Client: The target is a DUF7081 domain-containing protein from Trifolium, possibly just one domain of it.

Target sequence: MGKKKRRASDDAYLNLPPVAAYQTGEGLPYAPVNFPEQGDVWGWKAGKRRQPNGCFQDRYLYLPDRFKSESNSKDQNTFRSKLSVERYIRSTFPDADVDAFFASFTWSIPAVEGFSLSSQYHFS

Starting minibinder: QSRKEKIIMIMIYEQQILFLDSILNTLYSRLEASKDSIKADIIDKMINKTVDIKEDIEDKIAALQ

Here is the predicted structure of the unmutated complex.
Amino acid sequence: MGKKKRRASDDAYLNLPPVAAYQTGEGLPYAPVNFPEQGDVWGWKAGKRRQPNGCFQDRYLYLPDRFKSESNSKDQNTFRSKLSVERYIRSTFPDADVDAFFASFTWSIPAVEGFSLSSQYHFS
Amino acid sequence: QSRKEKIIMIMIYEQQILFLDSILNTLYSRLEASKDSIKADIIDKMINKTVDIKEDIEDKIAALQ
């Protein structure tokens, strides 16, 4: 879009970009693309609460814009649990490979550290 | 609004968020334990409403800062 994000390497050791609290985004790595159709882009949002592993406890997933009907029902376009996404895909796209869907992106969203304290625990 | 009134309101809102987070912890645990699709749907709707309320409160805090 407006940012030149050419990855220098596509090896097996991917570093996921950390995310600030309440940050939103679209597509990979934290939301799927090209599902159910080529060109579809899902949205994502991080919460505030953190887990001990450094990821957000709360993360949200949003349907591509073309599924957002004039009804304005947030409940139909927003998912706040992995189970709710799974139930939606199974009911709306009964032939879809749910395991492939979840394998295509990263559900866990790593949080940017608020302090340098956590750097004292990393062993490189 | 005075600076002191804003600080007090933010503290109240933050307490409400802590309460809502405790509710969310319970709802997510119940969702994971649910074996009935009707019950899971109800719990999911409760989660959605609870998060909507929480986000409204977060917006109020942001507007005060």

Consultant: Every structure and binding outcome here is computed, and none is measured experimentally.

Client: What does Ile47Asp, in the binder's second helix, do?

Consultant: The modelled interface deteriorates sharply against the starting design. Ile47 only grazes the target's Arg80, yet with aspartate there the binder has no reliable placement. So faint a contact hardly explains this, though a charge may disrupt hydrophobic packing within the binder.

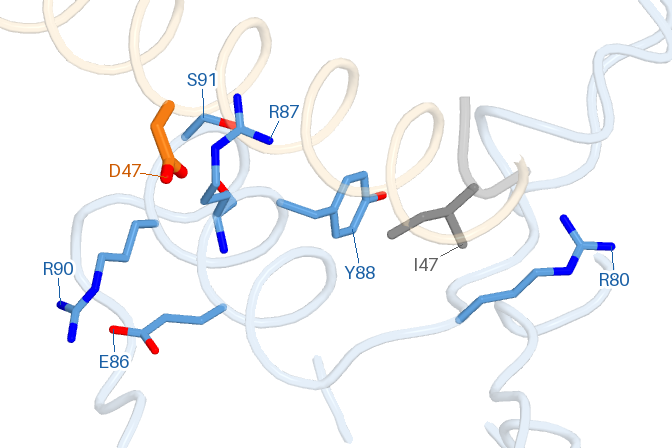
Ile47Asp is laid onto the earlier pose near target Arg80 and Arg87, with the old side chain gray, the new one orange and target residues blue. Here and below, any dashes link polar atoms that lie close in one sampled model; only those that persist from model to model count as bonds in the text.

Client: And Asp21Glu, in the first helix?

Consultant: Predicted affinity falls steeply. Asp21 rests against the target's Arg49, forming a salt bridge and a backbone hydrogen bond, although the like-charged target Asp58 is close. Glutamate keeps the charge but gives no dependable pose, which suggests its extra methylene does not fit.

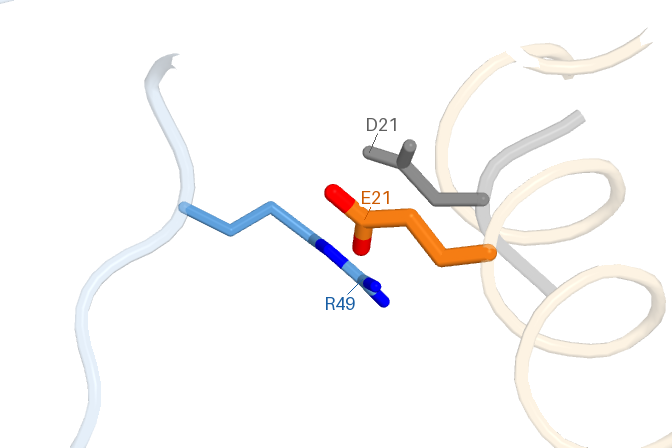
Asp21Glu is shown with target Arg49.

Client: How does Asn48Asp fare, in the second helix?

Consultant: It comes out far behind in the prediction. Asn48 just brushes the target's Asp75 and Arg80. Aspartate makes a salt bridge to Arg80, but binder Glu55 loses its own bridge to that arginine, and binder Ser37 loses a backbone hydrogen bond to target Arg87. The new charge may simply compete for a partner already in use.

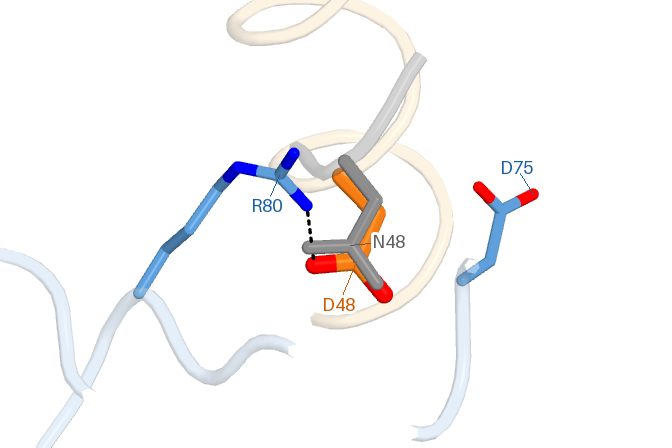
Asn48Asp is shown with target Asp75 and Arg80.

Client: What about Asp21Tyr?

Consultant: This edit is expected to hurt badly. Tyrosine gives up the charge that pairs with target Arg49, and no convincing pose remains. Aromatic rings can stack on arginine, but this site probably lacks the room.

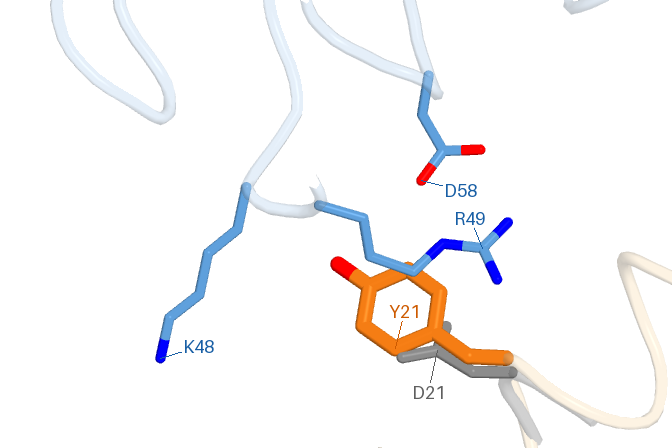
Asp21Tyr is laid onto the earlier pose beside target Lys48, Arg49 and Asp58.

Client: What happens with Lys39Glu, in the second helix?

Consultant: The modelled interface improves, and this variant becomes the current lead. Neither side chain holds a steady target contact, but the pose shifts. Binder Leu18 and Asp21 now lie against target Arg50, and Asp21 hydrogen-bonds to its backbone. Asp21 also moves away from target Asp58 and gives up its backbone bond with Arg49, while binder Asn25 lets go of target Gln57. The effect looks indirect, perhaps because a more negative binder suits this face, rich in lysine and arginine.

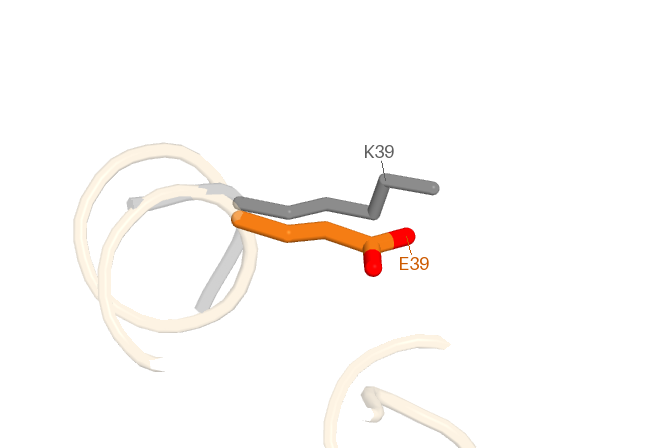
Lys39Glu is shown with the old binder laid onto the new pose and no target residue near enough to draw.

Client: With Glu39 in place, what does Asp21Gln do?

Consultant: It lands well behind the current lead in the prediction. Asp21 now nestles against target Arg49 and Arg50 and bonds to the Arg50 backbone. Glutamine can also form hydrogen bonds, but it is longer and neutral, and the binder's placement becomes uncertain.

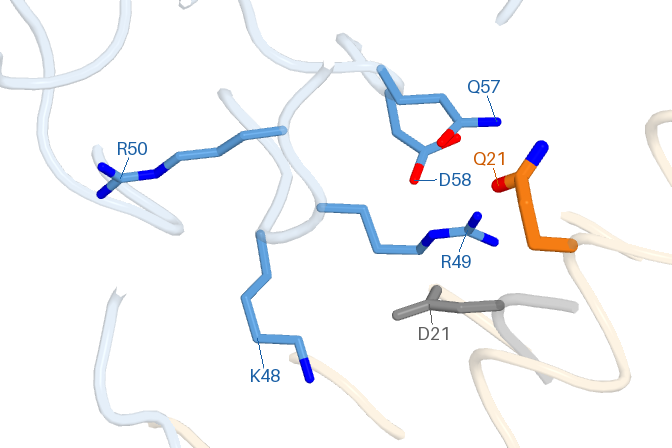
Asp21Gln is shown with target Lys48, Arg49 and Arg50.

Client: And Glu32Ser, in the first helix?

Consultant: Predicted affinity falls. Neither residue touches the target consistently, but the contacts drift back toward the starting arrangement. Binder Leu18 and Asp21 leave target Arg50, Asp21 regains its backbone bond and salt bridge with Arg49, and binder Asn25 returns to target Gln57. Serine favors helices less than glutamate does, which might unsettle the newer pose.

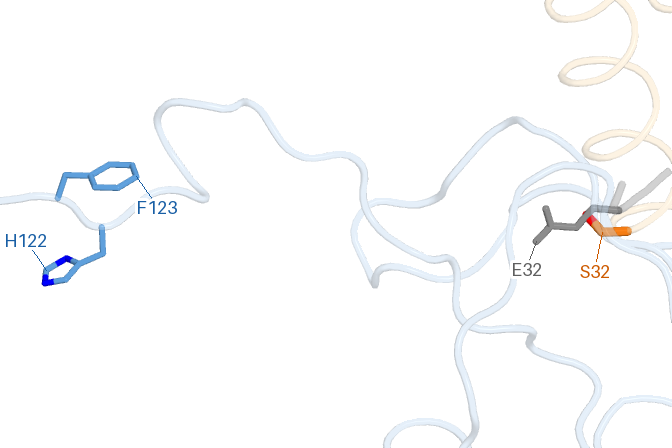
Glu32Ser is shown with target His122 and Phe123.

Client: What does Glu55Tyr do in the second helix?

Consultant: The modelled interface deteriorates. In the current lead, Glu55 forms salt bridges with target Lys45, Lys74 and Arg80. Tyrosine trades these for packing against target Tyr22 and Tyr60 and a hydrogen bond to Tyr60. Binder Glu58 also comes off Tyr22 and pairs with target Arg50. The new contacts apparently cannot repay the lost charge pairing.

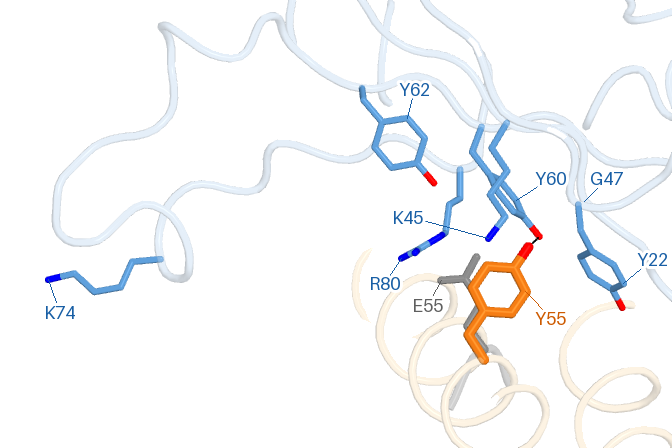
Glu55Tyr is shown with target Tyr22, Lys45, Tyr60, Lys74 and Arg80.

Client: How about Glu32Met?

Consultant: The prediction is essentially unchanged, so the current lead keeps Glu32. Methionine reaches target Ser119 and His122, where glutamate has no lasting contact, but brings no clear gain. Since this neutral, helix-friendly residue is tolerated, lost charge alone is unlikely to explain the serine result.

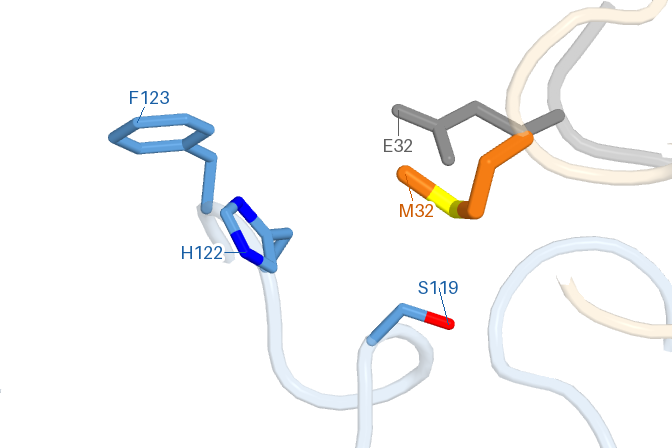
Glu32Met is shown with target Ser119, His122 and Phe123.

Client: And Asp21Met?

Consultant: Predicted affinity drops a long way, and the binder finds no trustworthy pose. Methionine is flexible, but it is longer than aspartate and has no carboxylate to offer target Arg49 and Arg50, which probably makes it a poor fit there.

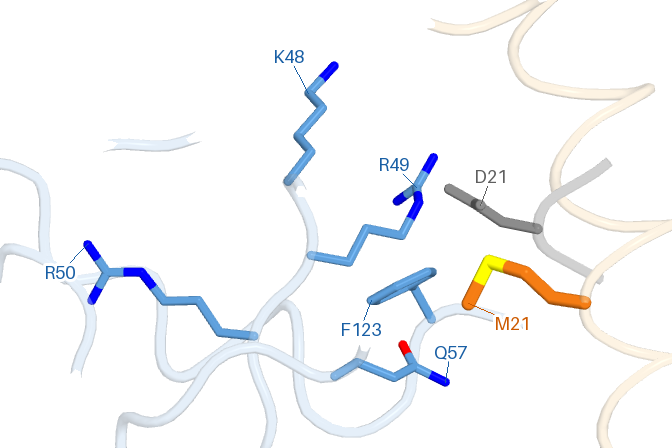
Asp21Met is shown with target Arg49, Arg50 and Gln57.

Client: What comes of Asp41Glu, in the second helix?

Consultant: It comes out ahead in the prediction, and the current lead now carries both Glu39 and Glu41. Asp41, salt-bridged to target Arg87 in the starting design, hardly reaches it after the pose shift. Glutamate lies against that arginine, so the extra methylene plausibly closes the gap while keeping a complementary charge.

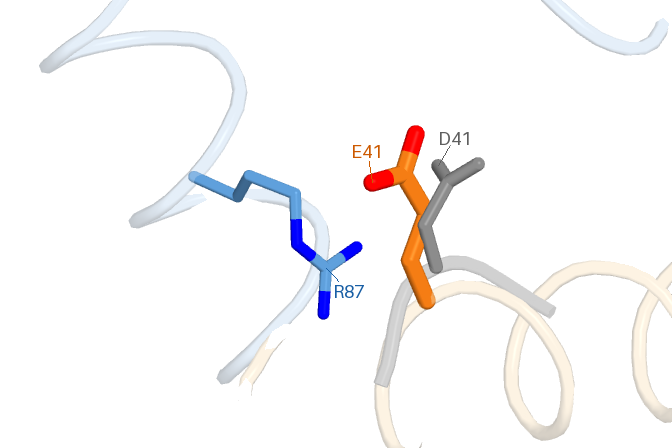
Asp41Glu is shown with target Arg87.

Client: What about Glu55Phe?

Consultant: That is expected to hurt. The salt bridges to target Lys45 and Arg80 give way to ring packing on target Tyr60, and binder Glu58 again loses its hold on target Tyr22. With or without a hydroxyl, an aromatic ring seems a poor substitute for the acid here.

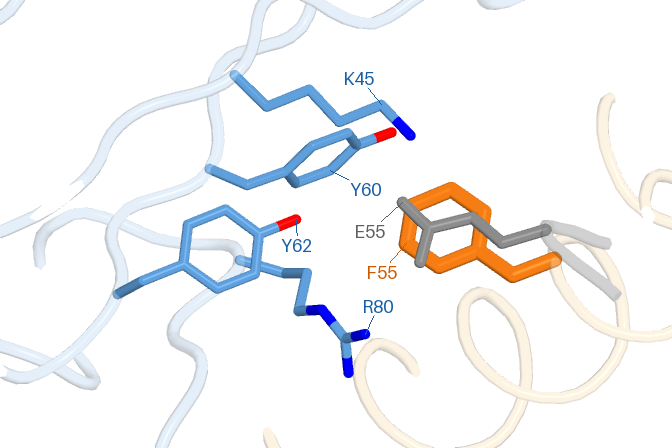
Glu55Phe is shown with target Lys45, Tyr60, Tyr62 and Arg80.

Client: How does Asp21Trp fare?

Consultant: The modelled interface deteriorates severely, with no credible pose. In the current lead, Asp21 has a salt bridge to target Arg50, besides its packing and its bond to the backbone. Tryptophan, like every replacement tried here, is larger than aspartate, so a tight space could explain them all.

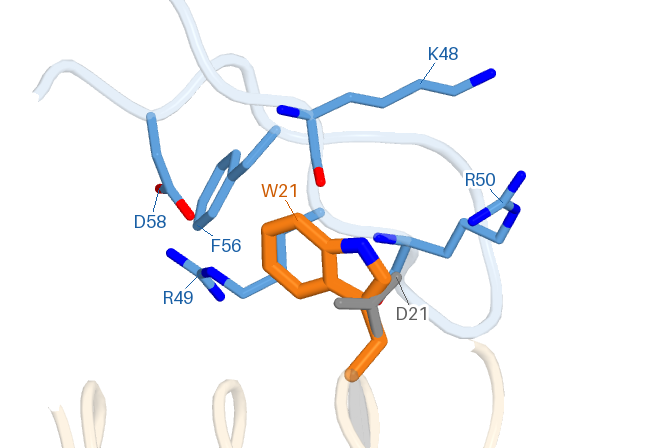
Asp21Trp is laid onto the earlier pose beside target Lys48, Arg49 and Arg50.

Client: And Val51Ala, in the second helix?

Consultant: This variant falls behind in the prediction. Val51 sits against target Tyr60 and Arg80, whereas alanine reaches only Arg80, and binder Glu55 loses its bridge to target Lys45. New contacts from binder Tyr28 to target Gln120 and binder Ile47 to Arg80 do not compensate. Valine's branched side chain probably fills the space beside Tyr60.

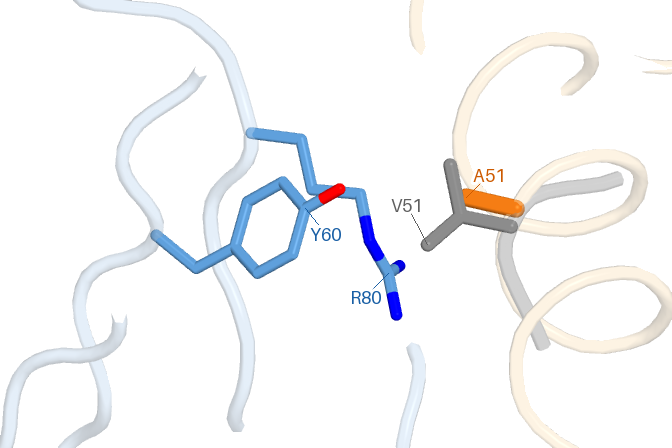
Val51Ala is shown with target Tyr60 and Arg80.

Client: What does Leu18Met do in the first helix?

Consultant: Predicted affinity holds about level, and Leu18 stays. Leucine leans on target Arg50, while methionine only skims it, which suggests that this particular contact contributes little.

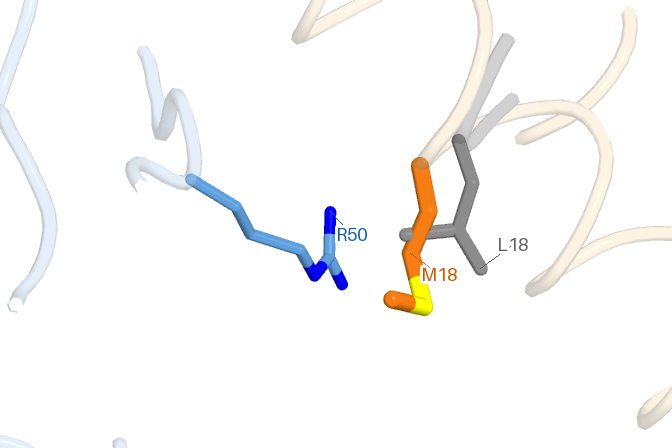
Leu18Met is shown with target Arg50.

Client: And Lys35Glu, in the loop between the helices?

Consultant: It makes no real difference to the prediction and is not carried forward. Neither residue keeps contact with the target. The same charge reversal is favorable at position 39, so any benefit of negative charge seems to depend on where it sits.

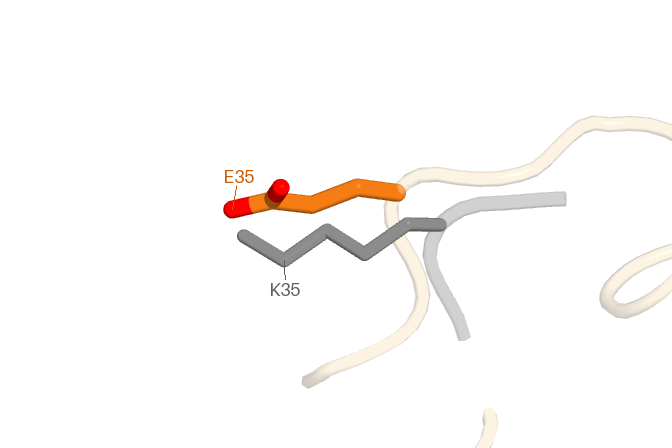
Lys35Glu is shown with no target residue near enough to draw.

Client: Which design is best overall?

Consultant: The one with Lys39Glu and Asp41Glu. It comes out far ahead of the start in the prediction, with a confidently modelled interface.

Final sequence: QSRKEKIIMIMIYEQQILFLDSILNTLYSRLEASKDSIEAEIIDKMINKTVDIKEDIEDKIAALQ

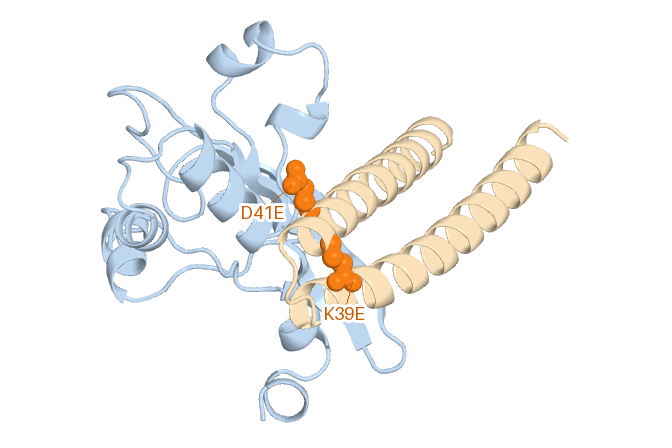
The whole final complex has the target in pale blue, the binder in pale orange and the changed side chains, Glu39 and Glu41, as orange spheres.

Client: So what does this target want from a binder?

Consultant: The predictions favor well-placed acids facing its basic residues, supported by close packing. On the first helix, they favor the short Asp21 against target Arg49 and Arg50. Binder Leu24, Asn25 and Tyr28 also meet Arg49, and Leu31 covers target Leu83, though no edit tests these.

On the second helix, they favor Glu55 pairing with target Lys45 and Arg80, the hydrophobic Val51 against Tyr60 and Arg80, and the longer acid Glu41 on Arg87. Binder Asp44 and Asp52 add untested salt bridges to Arg87 and Arg80, respectively. Glu39 appears to help without touching the target, while the edits at 18 and 35, and methionine at 32, change little.

The predictions argue against larger residues at 21, aromatic rings at 55, alanine at 51 and serine at 32. They also warn against adding acids indiscriminately: aspartate at 47 or 48 is expected to hurt badly, even with target Arg80 nearby.